Shaping an antibody against a DUF1311 protein

The target is a DUF1311 domain-containing protein from Pseudomonadaceae, possibly one domain of a longer chain. Its site centres on a loop running from S61 to E69, flanked by a stretch around D20 and an acidic helix bearing E73 and E77.

Target sequence: MKHTITVLALTLLALPAFADNYATCLLEKMPELQNEPAAYAAAQVCVTKYPDRMNAIVQGSGRSFWSYESGAECALEKSASTQSRTAAYQIRVACNRLYDKPRDLIDEFMPVSVEQSER

Starting antibody Fv: VH: EVQLQQSGAEVVRSGASVKLSCTASGFTLTDFDIHWVKQRPEKGLEWIGWILVGVLTHYVPKFQGKATMTADTSSNTAYLQLSSLTSEDTAVYYCNAITDKFEGLIEYWGQGTLVTVSA VL: DIVMTQSQKFMSTSVGDRVSITCKASQNVSSRLAWYQQKPGQSPKLMIYSATTRYTGVPDRFTGSGSGTDFTLTISNMQSEDLADYFCQQHRNMRITFGAGTKLELK

In silico complex, binder last:
């Protein structure tokens, strides 16, 4: 039988990639996570560091000439190696916040009438 | 006049760190994406990463842990710190500023800084 | 990473010639391709972005073409000031990579 002895890839956990906001924290920590407990722990680390979460992040603020053109493009790349649904969801939300244009966000947000529809 | 002025050539010992500067004149650093590029004659151009000042940093994976990008808005200056220097770090380092915030794409380059790592 | 291949390291040319420099991506990069010019002792200069768009001030004799994986920079009516290294650069993902370059030389 085999040594499916797992290569423990001791990556240098390079802390200089320290995230600059809640979304970048998620995009640093969530890719490659293989289970739900790890994803919840990573999310909590990011919430503790950035308690205002997405509220402190301007929609589309990660956009630049060389960046992803959409949150979907970002999420396609960043979610490729995770086995956690929570990690994949958090990646999508962070990618959308940083890289979707504000009009894309407006289209996703149910314009609402909500506060008025409840009369 | 518009320019990016980089700090002077450096000769540094293996194992040490160096911090390079790139000062913008004629434009505001925060209106641009600031990039760092490494060039060695036989290795060509290597993109290190970029900084959206006050928003986020992004590093190419090869440079995670090697390079740290920061900026000081009060002096309109971007910085690149290189740590744990080896002979592979001997190169010319360029800063670059690019934006499409205004009409059309605008790109400026610094003159480059030679870093020489000695044994 | 997306590998950018410029198959010819050197190309001999003469003033007035039409020169075509090619670049092949290992994966589809759509139109996220730029061309840079660099002369000895100088910083790189952006020539073409988005595969086909000339940067401000770039002469009409420079034309970018292609999409996906195969890209070409064409210089019509080559001038002596066009002798330089030319690099393609992709930015489809945020792992920007460059080709190794093609150096134009006089015959």
């Amino acid at each position: 039988m085999k040594h499916t002895i797992t290569v423990l890839a001791l990556t240098l956990l390079a802390l200089p990639a320290f995230a600059d906001n809640y979304a970048t924290c998620l995009l640093e920590k969530m890719p490659e996570l293989q289970n739900e407990p790890a994803a919840y722990a990573a999310a909590q680390v990011c919430v503790t560091k950035y308690p205002d979460r997405m509220n402190a992040i301007v929609q589309g603020s990660g956009r630049s000439f060389w960046s992803y053109e959409s949150g979907a493009e970002c999420a396609l790349e960043k979610s490729a190696s995770t086995q956690s649904r929570t990690a994949a969801y958090q990646i999508r939300v962070a990618c959308n916040r940083l890289y979707d244009k504000p009009r894309d966000l407006i289209d996703e947000f149910m314009p609402v009438s909500v506060e008025q529809s409840e009369r | 006049e518009v320019q990016l002025q980089q700090s002077g050539a450096e000769v540094v010992r293996s194992g040490a760190s160096v911090k390079l500067s790139c000062t913008a004149s004629g434009f505001t650093l925060t209106d641009f994406d600031i990039h760092w590029v490494k060039q060695r004659p036989e290795k060509g151009l290597e993109w290190i990463g970029w900084i959206l000042v006050g928003v986020l940093t992004h590093y190419v994976p090869k440079f995670q842990g090697k390079a740290t990008m920061t900026a000081d808005t009060s002096s309109n200056t971007a910085y690149l710190q290189l740590s744990s220097l080896t002979s592979e770090d001997t190169a010319v380092y360029y800063c670059n500023a690019i934006t499409d915030k205004f009409e059309g794409l605008i790109e400026y380059w610094g003159q480059g800084t030679l870093v020489t790592v000695s044994a | 990473d997306i590998v950018m291949t410029q198959s010819q390291k050197f190309m001999s040319t003469s003033v007035g010639d039409r020169v075509s420099i090619t670049c092949k991506a290992s994966q589809n990069v759509s139109s996220r391709l730029a061309w840079y010019q660099q002369k000895p002792g100088q910083s790189p200069k952006l020539m073409i972005y988005s595969a086909t768009t000339r940067y401000t001030g770039v002469p009409d004799r420079f034309t970018g073409s292609g999409s996906g994986t195969d890209f070409t920079l064409t210089i019509s009516n080559m001038q002596s000031e066009d002798l330089a290294d030319y690099f393609c650069q992709q930015h489809r993902n945020m792992r920007i990579t460059f080709g190794a370059g093609t150096k134009l030389e006089l015959k």

Every structure and outcome here is computed, and none has been measured. Numbering is sequential along each chain; antibody residues are marked VH or VL, and unmarked residues belong to the target. Each mutant is compared with the reference, the best design so far, and is discarded unless it replaces it.

What happens with VL Y49L + VL H91I + VL R95K? Predicted affinity is lower. The framework leucine still touches F65, and the CDR-L3 isoleucine still touches W66, but aliphatic side chains may fit these rings less well than the original aromatics. Lysine, like arginine, only grazes E77, while VL M94 loses Y99.

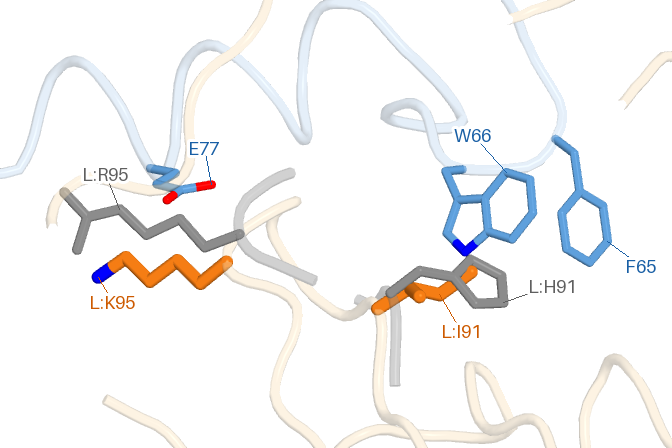
VL H91I and VL R95K near F65, W66 and E77, with old side chains gray, new ones orange and target residues blue. In every panel, a dashed line is a polar contact in that particular model; some don't hold up in repeat predictions, and the text doesn't count them.

How does VH D33H + VH T57S + VL R92F fare? It ranks far lower. In CDR-H1, histidine trades aspartate's hydrogen bond to S64 for one to the R63 backbone. Serine keeps threonine's bonds to D20, but uncharged phenylalanine forfeits the CDR-L3 salt bridge to E73. CDR-H2 also loses packing against T24, G62 and W66, suggesting a wider shift.

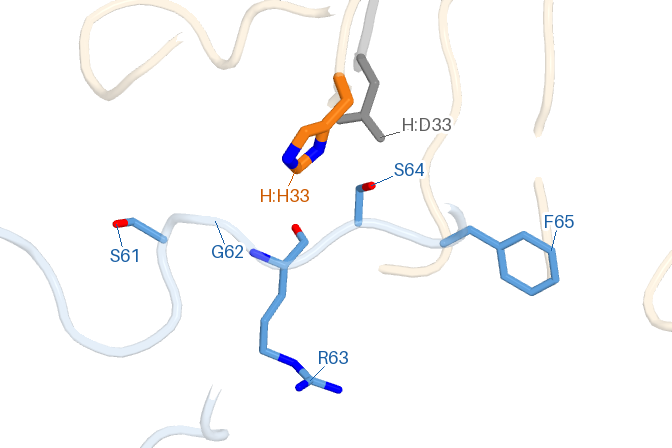
VH D33H beside the target loop from S61 to F65.

What about VH I98A + VH L105I + VL N93P? The combination is predicted to be strongly deleterious, and the complex cannot be modelled reliably. Both CDR-H3 residues lay against F65, with VH I98 also meeting W66, so alanine could leave a hollow. Proline might constrain CDR-L3, where asparagine only brushed Y68 and E77.

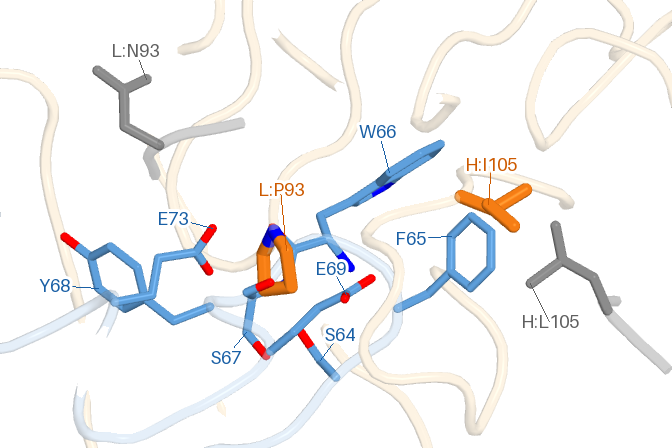
VL N93P and VH L105I laid onto the earlier pose, near S64 to E69 and E73.

Next, what does VH L56N + VL R32Y + VL S50Y do? It is predicted to diminish binding greatly, leaving the placement uncertain. VH L56 packed against D20 and T24, and VL S50 skimmed F65. VL R32, in CDR-L1, formed salt bridges with E69 and E73, which tyrosine cannot supply; that is one plausible cost.

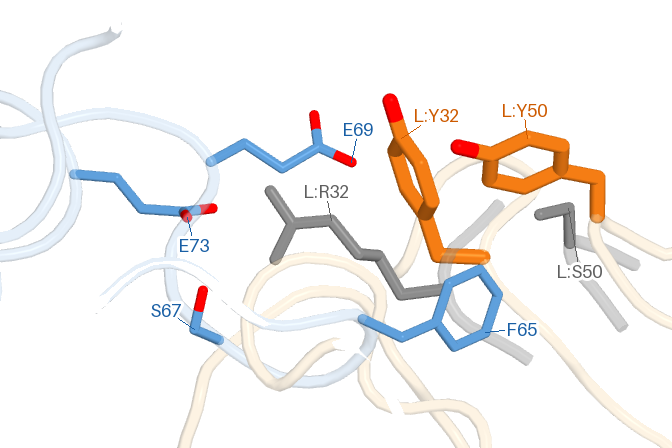
VL R32Y and VL S50Y laid onto the earlier pose, near F65, S67, E69 and E73.

Suppose CDR-H2 receives VH V55G + VH L56S + VH T57S? Predicted affinity is much lower, with no dependable model of the complex. The original trio bonded to D20 and N21 and packed against T24 and S61. Shrinking all three strips away nonpolar surface and may loosen the loop.

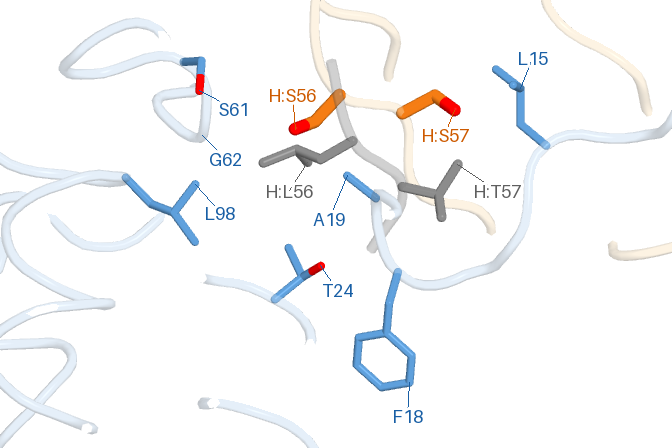
VH L56S and VH T57S with F18, A19, T24, S61 and G62.

Where does VH D33F + VH V55A + VH I98Y land? Far lower in the ranking, again without a trustworthy structure. Phenylalanine cannot reproduce the hydrogen bond to S64, alanine offers S61 less surface, and tyrosine may crowd the space beside F65 and W66.

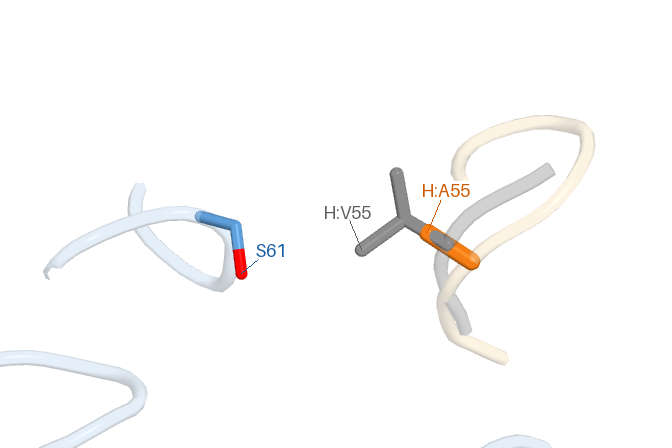
VH V55A laid onto the earlier pose, beside S61.

And VH D33E + VH Y59S + VL I96L? This mutant is predicted to bind much more weakly, and its orientation is unresolved. Glutamate keeps the charge but may overreach S64, while leucine alters the branching against W66. VH Y59 had no stable target contact, so any effect there is probably indirect.

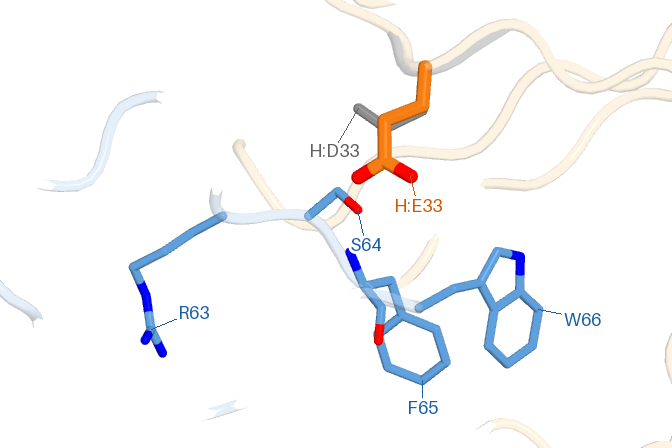
VH D33E laid onto the earlier pose, near R63, S64, F65 and W66.

What comes of VH L52Q + VH T99S + VL N93W? It ranks higher and becomes the reference. Leucine merely rested on G62, whereas glutamine's amide also hydrogen-bonds to the S61 and G62 backbone. Tryptophan spreads over Y68, E73, L76 and E77, where asparagine hardly reached, and VL R32 gains a bond to the F65 backbone. VH position 99 has no steady contact either way. Added bonding and buried surface could both contribute.

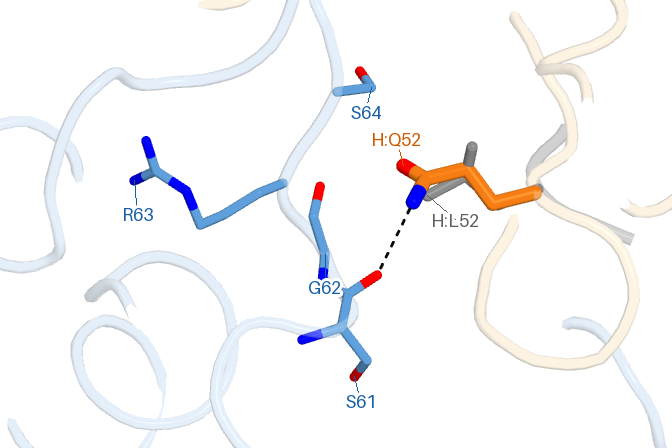
VH L52Q beside S61, G62, R63 and S64.

How about VH Q52L + VH V55F + VH T57M? Predicted affinity is far lower. Restoring leucine removes the bonds to S61 and G62. Phenylalanine still meets S61, but valine's backbone bond to N21 is gone. Methionine reaches A17 and F18, where threonine now only skirted D20, and VH I98 gains F65. The extra packing apparently fails to offset the lost bonds.

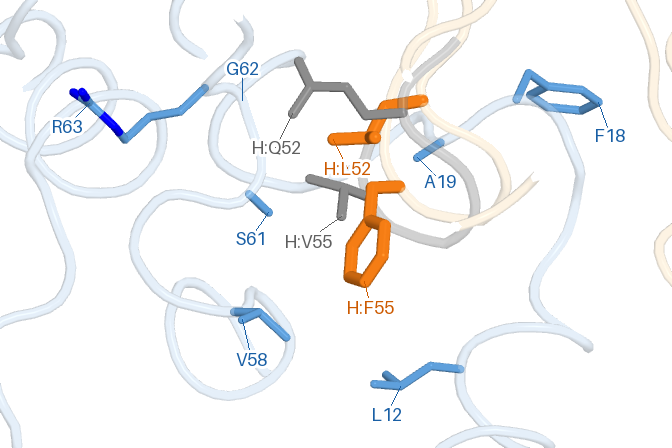
VH V55F and VH Q52L with F18, A19, S61, G62 and R63.

What would VH L56F + VH L105Y + VL Q89R do? They are predicted to be strongly deleterious, yielding no reliable complex. VH L56 fitted against the target's T24 and L98, VH L105 against F65, and VL Q89 against W66. All three replacements are larger, and arginine may bury a charge, so crowding or poor solvation could be responsible.

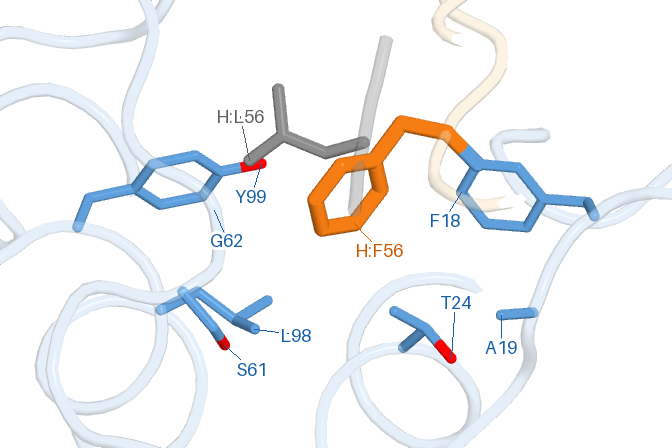
VH L56F with the target's F18, T24, L98 and Y99.

How does VH L105I + VL R92I + VL I96L compare? It ranks far lower, and its placement is doubtful. Swapping leucine and isoleucine preserves size but changes shape against F65 and W66. VL R92 now only grazed E73, though removing its charge may still matter near this acidic helix.

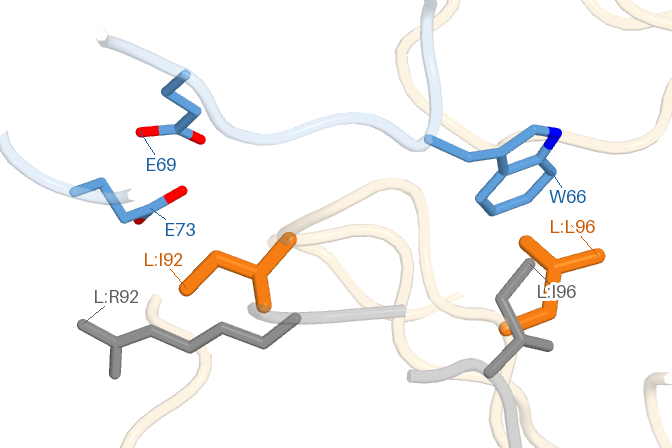
VL R92I and VL I96L laid onto the earlier pose, near W66, E69 and E73.

What follows from VH V55S + VH L105I + VL S50L? The mutant is predicted to bind more weakly. Serine loses the backbone bond to N21 and only brushes D20 and S61, while VH Q52 loses its G62 bond and VH L56 leaves T24. In CDR-L2, leucine gives up a faint F65 contact. VH I105 still packs on F65, joined by VH I98, so the trouble may lie mainly in CDR-H2.

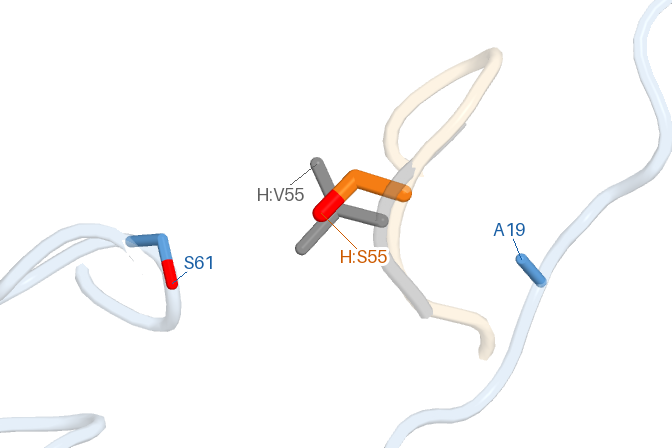
VH V55S near A19 and S61, with the old binder laid onto the new pose.

What is the effect of VH I98L + VH E107S + VL I96P? It is predicted to boost binding, and this mutant becomes the reference. Leucine and proline both retain their predecessors' contact with W66, which framework VH W47 now touches too. VL R32 loses bonds to the F65 and S67 backbone, and VH position 107 stays clear of the target. A better-shaped pocket for W66 is plausible but unproven.

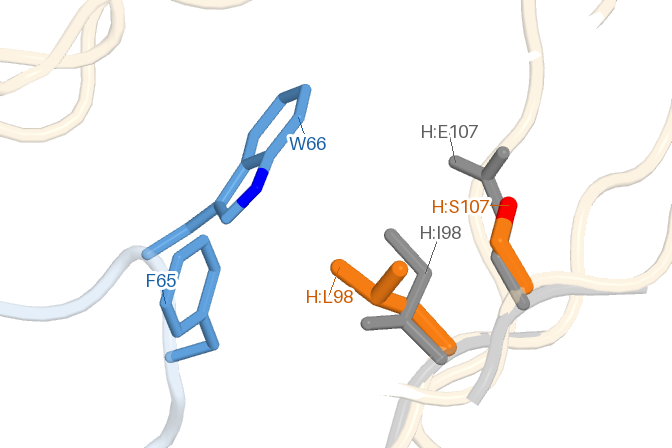
VH I98L and VH E107S with F65 and W66.

What of VH V53I + VH H58N + VL R95K? Predicted affinity is higher, and all three mutations are carried forward. Neither CDR-H2 position holds a steady contact before or after, and lysine keeps the salt bridge that arginine now made with E77. The contacts do not explain the gain. VL R95K also appeared in a lower-ranked mutant, so it cannot be credited alone.

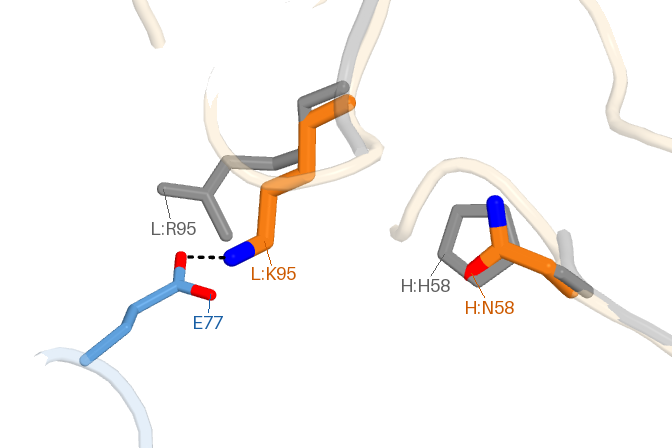
VL R95K and VH H58N, with E77 shown.

How does VL S50L + VL W93L + VL K95Y turn out? It is predicted to bind far more weakly. VL L50 again misses F65. VL L93 keeps E77 but loses Y68 and E73, and tyrosine abandons the E77 salt bridge. VH W50 also loses W66, and VH Q52 its G62 bond, suggesting that CDR-L3 helps seat the whole antibody.

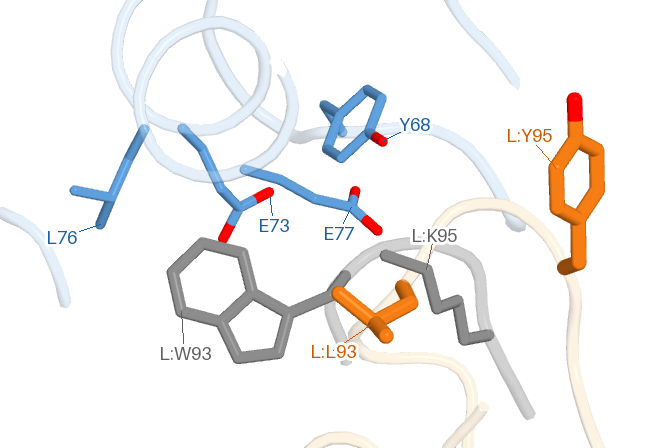
VL W93L and VL K95Y with Y68, E73, L76 and E77.

The best design carries VH L52Q + V53I + H58N + I98L + T99S + E107S and VL N93W + R95K + I96P. It ranks far higher than the start, and its interface is predicted with confidence.

Final design: VH: EVQLQQSGAEVVRSGASVKLSCTASGFTLTDFDIHWVKQRPEKGLEWIGWIQIGVLTNYVPKFQGKATMTADTSSNTAYLQLSSLTSEDTAVYYCNALSDKFEGLISYWGQGTLVTVSA VL: DIVMTQSQKFMSTSVGDRVSITCKASQNVSSRLAWYQQKPGQSPKLMIYSATTRYTGVPDRFTGSGSGTDFTLTISNMQSEDLADYFCQQHRWMKPTFGAGTKLELK

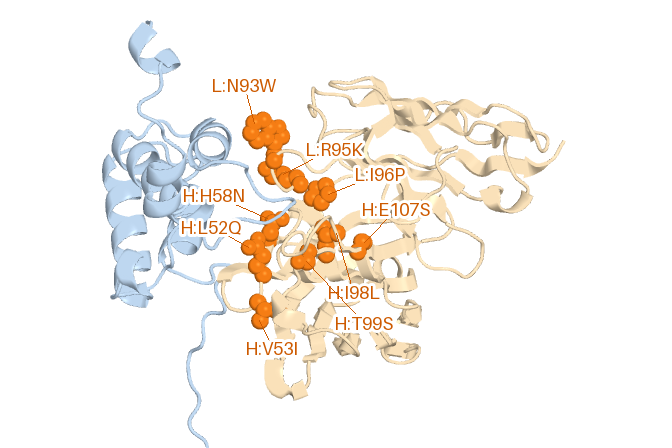
The final complex, with the target pale blue, the antibody pale orange and side chains that differ from the start as orange spheres.

So what does this target want? Because mutations came in groups, each preference is an inference. The predictions favor a close-fitting, largely nonpolar pocket for W66, built from VH H35, W47, W50 and L98 and VL Q89, H91 and P96, with VH D100, VH L105 and VL Y49 against F65. They favor precise hydrogen bonding: VH D33 to S64, VH Q52 to the S61 and G62 backbone, and VH T57 to D20, alongside medium-sized hydrophobic residues at VH 55 and 56. Toward the helix, they favor a broad aromatic at VL 93, VL M94 against Y68 and Y99, and positive charges at VL 32 and 95 facing E69, E73 and E77. They disfavor removing those charges, replacing VH D33, markedly resizing VH 55 or 56, and either hollowing or overfilling the space around F65 and W66.